The target was a 4'-phosphopantetheinyl transferase family protein from an unclassified Coxiella: MSNTWKVIEEKPSLIEGDVHVWRVFLDRPTQGIEKKWKILSPGEQARADRFIQSEHRRRFVTSHAALHTILASYLPELKGRVRCRYNHHGKPYLKDSPLLQFNLSDSSAFALCAVTRNREVGIDIEFMKSGVHVEQIAERFFSPEESQTLKALPAEARLEGFYRIWTLKEAYLKAISQGLSFPLQKFTTDAKAEKDALLWVQGEPEAPAQWSLSPLPSAKGYMAALAVQAPIKSIHYFDWAPG

The starting binder was this nanobody, numbered sequentially along its chain: QVQLVESGGGLVQAGDSLRLSCAASGRTSIRAGIGWFRQALGKEREFVAVIQPVFGPTYYTDSVKGRFTISRDNAKNTVYLQMNSLKPEDTAVYYCARENVDYPTRYFRYDEFKYWGQGTQVTVSS

Predicted starting complex, target first:
């Protein structure tokens, strides 16, 4: 078991400049799925009921119930009443406590939730599916520099390299105001960096200094990344203990 | 401004194989799933299989698991449905469809598929 992720029983303390990252396992069989469903907003409930696969419904309900419960633990003044709104890009935010910033990402059996104060944040997690033609995808959609970095890796390392670039790029896009509409080819990440992975953004010469972009620990077979407005002090990792 | 063109349908006998193709043109999306749906006479349209262009995760309805395989050729911008061990119950019009999503989704919903092909008939006789 990794020493990175901690199960905690007491209300977390979120210090200015810190980021809390919560990991949620989504495939736990529970009798409580209907209870979790009731935690969701009416809009989230309606979305859950339209998924093609029942497995997807279970994962969505689990991740979003955990999101509501996690956010409530930072906002005791709301007495468990957490209300998420969604911006025009579909990114959730808190109407009643806008200074508490968060982002949720899920892939396969895991979700990650980043929480921080007074800083834009984006997080991404991806299960590394085998059989992906990563060179063709990178050449078509990523910056030329990223495509060349990927091609320079040994063939057996290219799948992991692709998902490292992809999660870095997605985390950054989720954090910025332009969101996912900003072109993937117009910014470049460093697949080899353990921190400060944003190299350049077209039209934004200060962006590399304004953003903390880094890979994250996650789970075996996954890649994850975090983007947060700089400066940050520390990142703390918690395993969500389900009800 | 997305166009999807199916091909490969036809009349076959039970136990035969058939490969459907879906050629996509127009604006591409790194995030949108492309999939196959089918509609048998007198029934509602049902999900068959879906694949995402970038990651290649695949999902299948239970009745086709182990017999059908969805795959993608990104260079040709084409998605395939390999249908093996066909049964008369597989007789339907098969539609290719693509999501139109603005935010990444890991989960596929019927109402997210906005672009549809014209359909191709598959008929499996006993």
């Amino acid at each position: 078991m990794s020493n990175t992720w901690k199960v905690i029983e007491e209300k977390p303390s979120l210090i200015e400049g810190d980021v809390h990252v919560w990991r949620v396992f989504l495939d736990r069989p529970t009798q409580g799925i209907e209870k979790k469903w009731k935690i969701l907003s009416p809009g989230e409930q309606a979305r859950a009921d339209r998924f093609i696969q029942s497995e997807h419904r279970r994962r969505f309900v689990t991740s979003h119930a955990a999101l509501h419960t996690i956010l409530a633990s930072y906002l005791p003044e709301l007495k468990g009443r957490v209300r998420c709104r969604y911006n025009h890009h579909g990114k959730p935010y808190l109407k009643d406590s806008p200074l508490l910033q968060f982002n949720l990402s899920d892939s396969s059996a895991f979700a990650l939730c980043a929480v921080t104060r007074n800083r834009e944040v984006g997080i991404d997690i991806e299960f590394m599916k085998s059989g992906v033609h990563v060179e063709q995808i990178a050449e078509r959609f990523f910056s030329p520099e990223e495509s060349q970095t990927l091609k320079a890796l040994p063939a057996e390392a290219r799948l992991e390299g692709f998902y490292r670039i992809w999660t870095l790029k997605e985390a950054y896009l989720k954090a910025i105001s332009q969101g996912l509409s900003f072109p993937l080819q117009k910014f470049t990440t460093d697949a080899k960096a353990e921190k400060d992975a944003l190299l350049w953004v077209q039209g934004e010469p200060e962006a590399p200094a304004q953003w903390s972009l880094s890979p994250l620990p996650s789970a075996k077979g996954y890649m994850a990344a975090l983007a947060v407005q700089a400066p940050i002090k520390s990142i703390h990792y918690f395993d969500w203990a389900p009800g | 401004q997305v166009q999807l063109v199916e091909s490969g349908g036809g009349l076959v006998q039970a136990g035969d194989s058939l490969r459907l193709s879906c050629a996509a043109s127009g604006r591409t999306s790194i995030r949108a799933g492309i999939g196959w749906f089918r509609q048998a006479l007198g029934k509602e349209r049902e999900f068959v299989a879906v694949i995402q262009p970038v990651f290649g995760p695949t999902y299948y309805t239970d009745s086709v698991k182990g017999r059908f395989t969805i795959s993608r050729d990104n260079a040709k911008n084409t998605v395939y449905l390999q249908m093996n061990s066909l049964k008369p119950e597989d007789t339907a019009v098969y539609y290719c469809a693509r999501e139109n999503v603005d935010y990444p989704t890991r989960y596929f919903r019927y109402d997210e598929f906005k672009y549809w092909g014209q359909g191709t008939q598959v008929t499996v006789s006993s």

Every structure and outcome here came from a computer model's assessment of the interface, not from measurement.

The first trial made Y59L/V101L/P104Y, and predicted affinity increased. In the binder's CDR3, P104 had rested against target L180. The tyrosine instead lay against target E126, W166, E170 and K174, with a hydrogen bond to E126. In CDR2, position 59 moved from target H56 to Q53, while position 101 in CDR3 had no steady partner either way. A larger ring filling more space was a plausible source of the gain, though the edits were not separated. This design became the reference, the running best on which new edits were made.

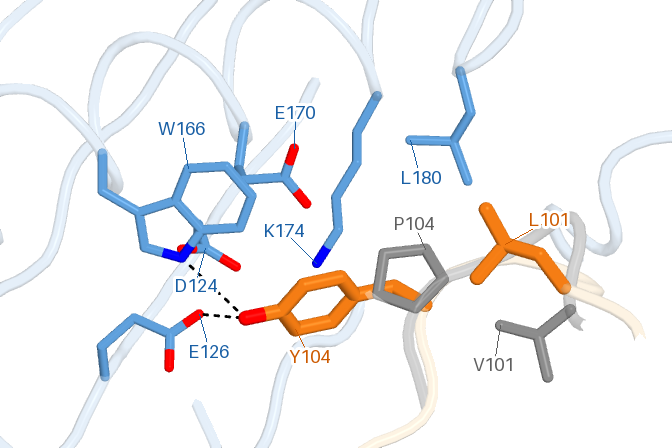
P104Y and V101L with target E126, W166, E170, K174 and L180, showing old side chains in gray, new ones in orange and target residues in blue. The close-ups each come from a single predicted structure, whose polar contacts are dashed; the description keeps to bonds found in a majority of the models.

The second trial, Y104K/R109W/Y110E, scored below the reference. Lysine at 104 exchanged the ring's broad contact for a salt bridge to target D124. Further along CDR3, W109 kept target R47 and F51 but lost R50, and E110 gave up both a backbone hydrogen bond with target R50 and close contact with I52. Binder R106 also lost its bonds to the target backbone. Apparently the salt bridge could not repay these losses.

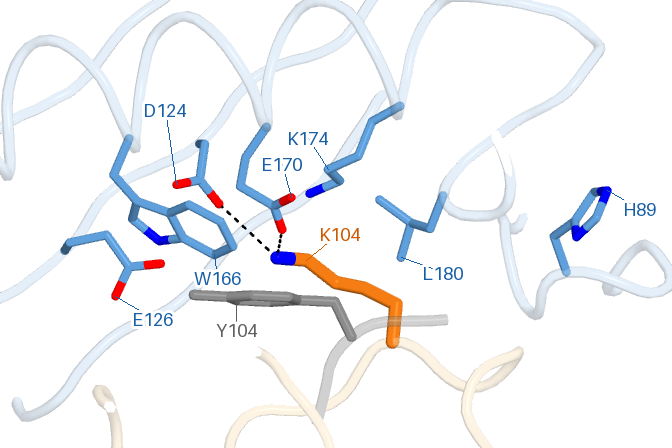
Y104K with target D124, E126, W166, E170 and K174.

With R27L/D111Y in the third trial, predicted binding was far weaker. Binder R27, in CDR1, had made no lasting contact, whereas D111, in CDR3, had sat against target R50. Replacing a small acid beside an arginine with a bulky ring was the likelier cause, but the variant could not be placed reliably on the target, so there were no new contacts to check.

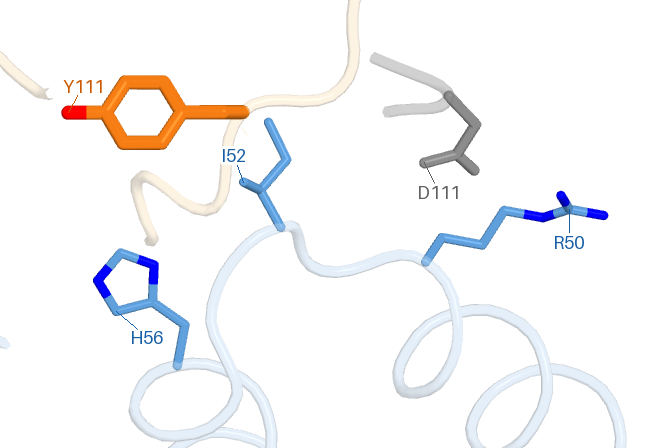
D111Y, laid onto the earlier design's pose, with target R50, I52 and H56.

The fourth trial replaced two CDR2 prolines, P53G/P57T, and ranked higher. G53 only grazed target R140, and T57 brushed target K129 much as the proline had. Between them, however, binder F55 gained contact with target V132 and I137. Proline restricts the backbone, so a freer loop may have let that ring settle onto the hydrophobic patch. Although binder Y104 lost its hydrogen bond to target E126, both edits were carried forward.

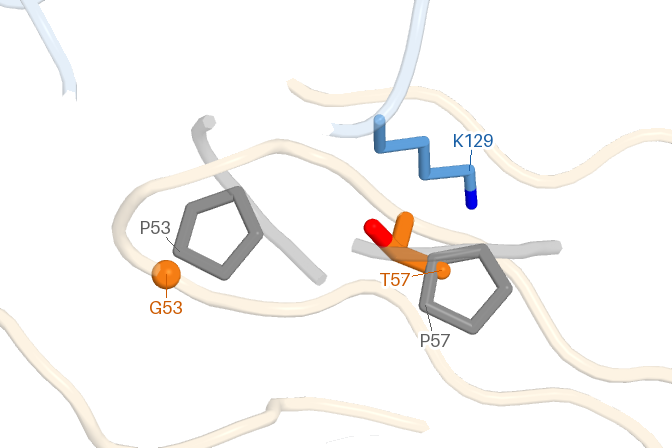
P57T and P53G with target K129.

In the fifth trial, L59Y/R106K left predicted affinity about the same. In CDR3, binder R106 had formed salt bridges with target D124 and E126 and a hydrogen bond to the backbone of target D106. Lysine kept these and added bonds to target S105 and the I125 backbone. The restored tyrosine at 59 touched target H56 as well as Q53. The extra contacts brought no evident benefit, and the reference stayed.

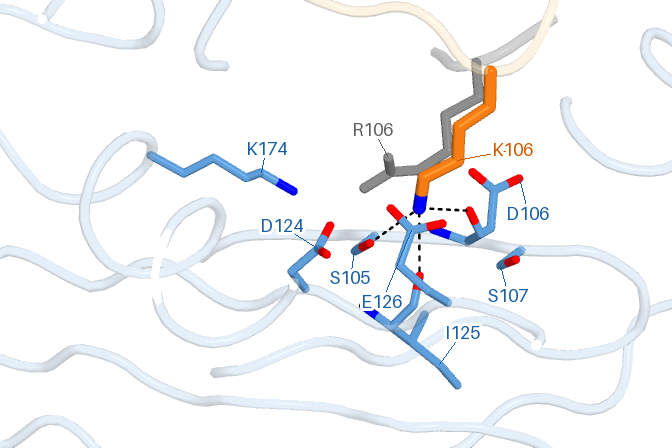
R106K with target S105, D106, D124, I125 and E126.

The sixth trial, Q52D/R106K, scored above the reference. The lysine made the same bonds as in the previous trial, its compact positive tip apparently well suited to that cluster of oxygens, and binder Y110 gained contact with target R50. Position 52, in CDR2, had no steady target partner as either glutamine or aspartate. The contacts therefore did not clearly explain why this pairing fared better than the previous one. Both edits joined the reference.

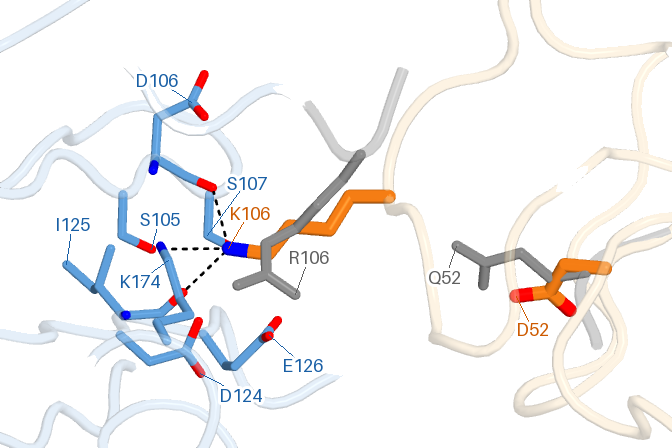
R106K and Q52D with target S105, D106, D124, I125 and E126.

For the seventh trial the edits were I30L/F55Y, and the variant was predicted to bind worse. In CDR1, leucine kept the contact with target F141 and added a backbone hydrogen bond to target R140. Binder F55 had nestled among target V132, I137, F162, Y163 and W166. Tyrosine retained V132 and I137 and hydrogen-bonded to W166, but no longer packed against the aromatic rings. That suggested a pocket with little tolerance for a hydroxyl, though I30L may have contributed.

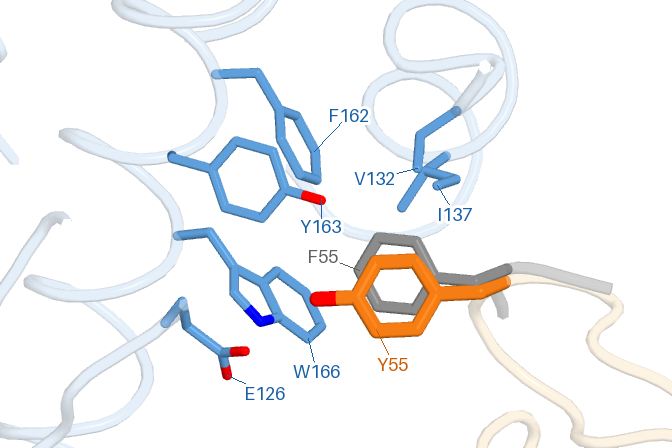
F55Y with target V132, I137, F162, Y163 and W166.

The eighth trial, I30D/Y107R/D111R, ranked far lower. In CDR3, Y107 had leaned on target F51 and H56 and bonded to the backbone of target S108, and arginine found no steady partner there. Position 111 moved from target R50 to I52, and binder F108 lost its backbone bond with I52. New salt bridges appeared, from binder D30 to target R140 and from binder R109 to target D106, but they seemed a poor substitute for the ring and the backbone pairing.

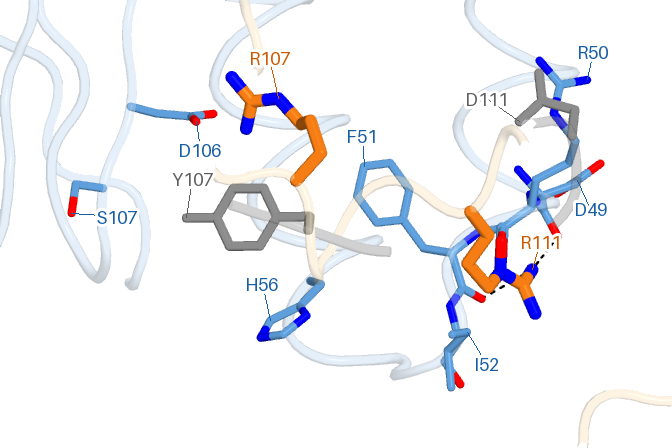
Y107R and D111R with target R50, F51, I52, H56 and D106.

Y104G/K106N/F108Y came in the ninth trial, and predicted affinity decreased sharply. Y104 was by then only skimming target E126, and glycine made just faint contacts. Asparagine at 106 lost the lysine's whole network, including the salt bridges to target D124 and E126. Y108 no longer held target I52 through either packing or a backbone bond. The entire pose shifted, perhaps because several CDR3 supports changed at once.

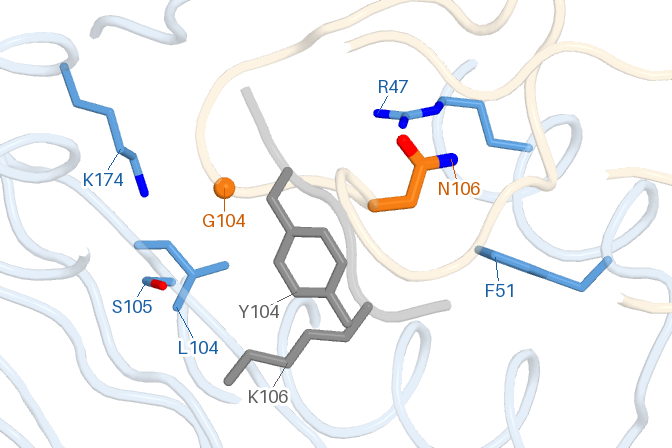
K106N and Y104G, with the old binder laid onto the new pose, and target R47, F51, L104, S105 and K174.

The tenth trial, D102T/D111F, scored far below the reference. Position 102, in CDR3, touched the target only lightly before and after. F111 traded the aspartate's packing against target R50 for a backbone hydrogen bond, while binder K106 and F108 lost their bonds to the backbone of target D106 and I52, respectively. Every replacement of D111 had now accompanied a large drop. That pointed to a preference for a small acid there, although other edits were always present.

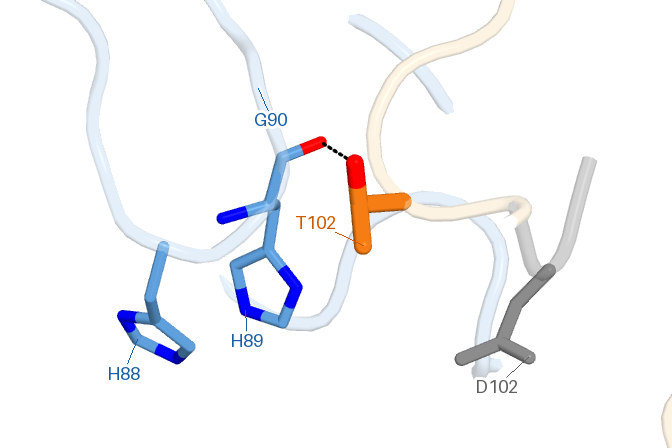
D102T, with the old binder laid onto the new pose, and target H88, H89 and G90.

In the eleventh trial, I30P/L59Y ranked about level with the reference and was not kept. Proline sat against target F141 just as isoleucine had. Tyrosine at 59 retained target Q53 and exchanged I52 for H56. Both positions appeared to allow some variety so long as comparable packing remained.

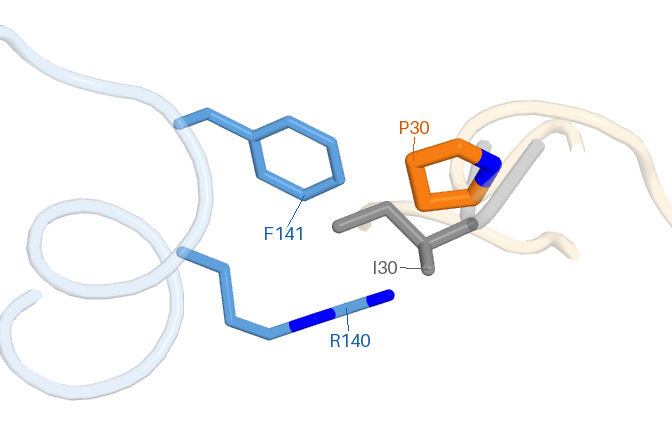
I30P with target R140 and F141.

The twelfth trial made F108P/F113M in CDR3, and predicted binding was weaker. F108 had lain against target I52 and paired with its backbone. Proline, which has no backbone NH to donate, did neither. The neighbours loosened too: binder R109 came away from target R47 and R50, and binder Y110 lost its backbone bond with R50. Since F113 had only grazed I52, the proline was the likelier cause.

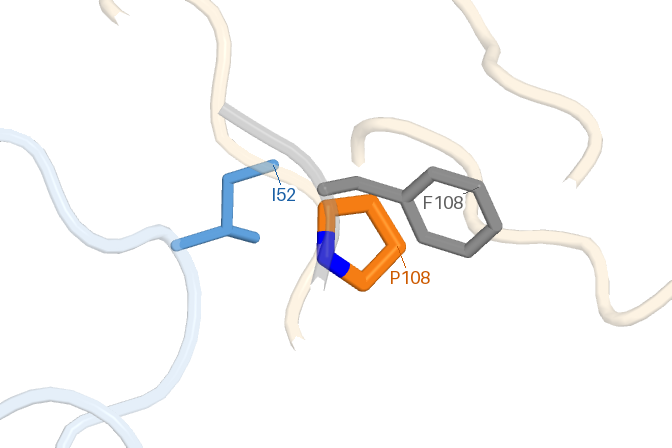
F108P with target I52.

With L101H/Y104F, the thirteenth trial, the design was predicted to bind better. Position 101 still had no steady target contact. At 104, where tyrosine had been only lightly touching target E126, phenylalanine settled against target W166, so shedding the hydroxyl may have let the ring find a nonpolar partner. Elsewhere, binder R31 gained a hydrogen bond to the backbone of target S181, and binder Y107 gained one to target D106. The pair went into the reference together.

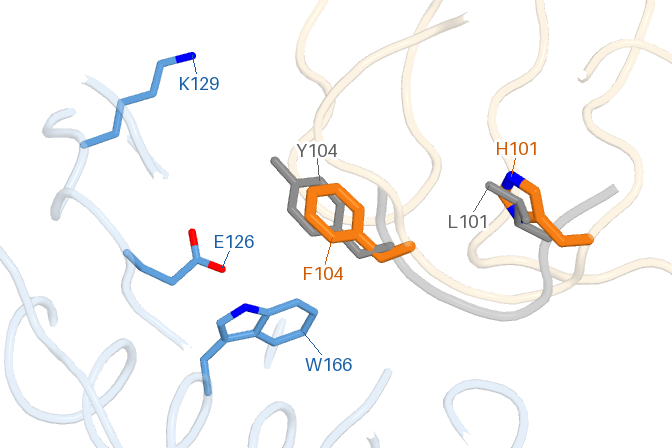
Y104F and L101H with target E126, K129 and W166.

The fourteenth trial, R109S/Y110T, brought a large decrease in predicted affinity. Binder R109 had sat close to the like charge of target R47, but it had also stretched across R47, R50 and F51, and serine reached only F51. T110 kept the backbone bond with target R50 and the contact with I52. Further away, binder F104 left target W166, and binder R31 lost its bonds to the target backbone. Lost packing may have outweighed both the relief of repulsion and the salt bridges that formed elsewhere.

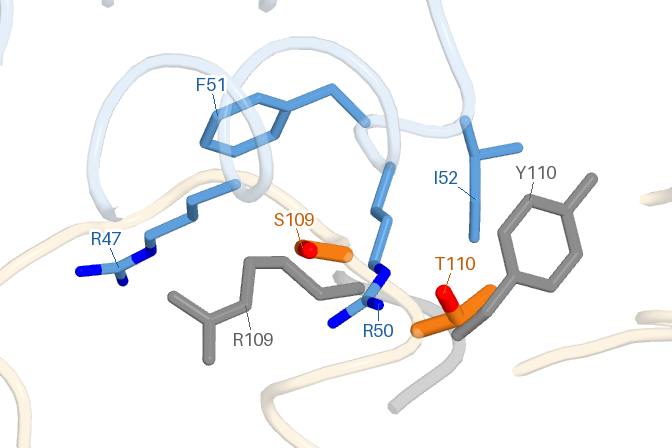
R109S and Y110T with target R47, R50, F51 and I52.

In the fifteenth trial, R31Y/F108Y/Y110N was predicted to bind far worse. In CDR1, R31 had lain along target F141 and L184 while bonding to the backbone of target L180 and S181. Tyrosine touched L180 and L184 but made neither bond. Binder Y108 and N110 kept their backbone pairing, yet both stopped packing against target I52, and binder Y103 and Y107 lost contacts as well. Backbone pairing alone did not seem sufficient, though the loss could not be assigned to one edit.

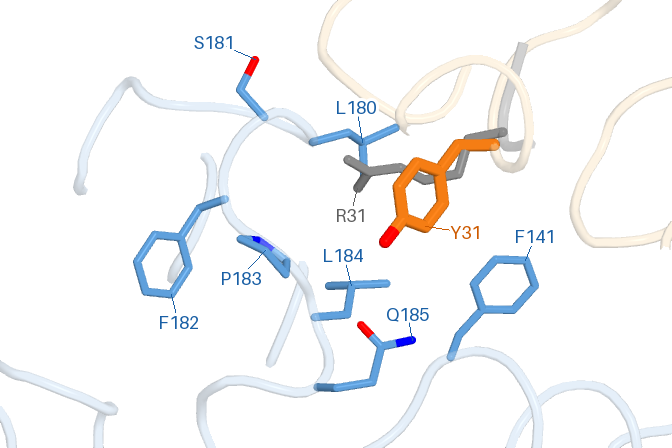
R31Y with target F141, L180, S181 and L184.

So the best design overall was the one from the thirteenth trial. It carried Q52D/P53G/P57T/Y59L/V101H/P104F/R106K, ranked far higher than the start, and had a confidently predicted interface.

Its sequence was: QVQLVESGGGLVQAGDSLRLSCAASGRTSIRAGIGWFRQALGKEREFVAVIDGVFGTTLYTDSVKGRFTISRDNAKNTVYLQMNSLKPEDTAVYYCARENHDYFTKYFRYDEFKYWGQGTQVTVSS

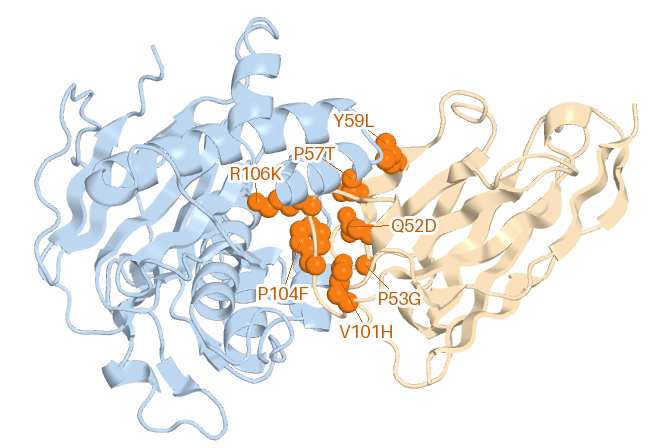
The whole final complex, with the target in pale blue, the binder in pale orange and the side chains that differ from the start as orange spheres.

What, then, did this target want from a binder? Because the edits came in groups, the lessons for single positions were inferences. Above all, the predictions favored a CDR3 that paired its backbone, at 108 and 110, with target I52 and R50 while laying aromatic side chains over I52. Around that stretch they favored tyrosine at 107 against target F51 and H56, a long arginine at 109 across target R47, R50 and F51, and a small acid at 111 beside R50. At 106 they favored a positive charge, lysine in the best design, facing target E126 and nearby backbone oxygens, and at 104 an aromatic ring against target W166.

In the other loops, the predictions favored phenylalanine at 55 in the target's hydrophobic pocket, without the nearby prolines, and arginine at 31 bonding to the backbone of target L180 and S181. Binder positions 30 and 59 looked more forgiving. The changes to avoid were a hydroxyl at 55, proline at 108, bulky residues at 111, small polar residues at 109 and 110, and any exchange of a well-packed ring for a charge, even when new salt bridges came with it.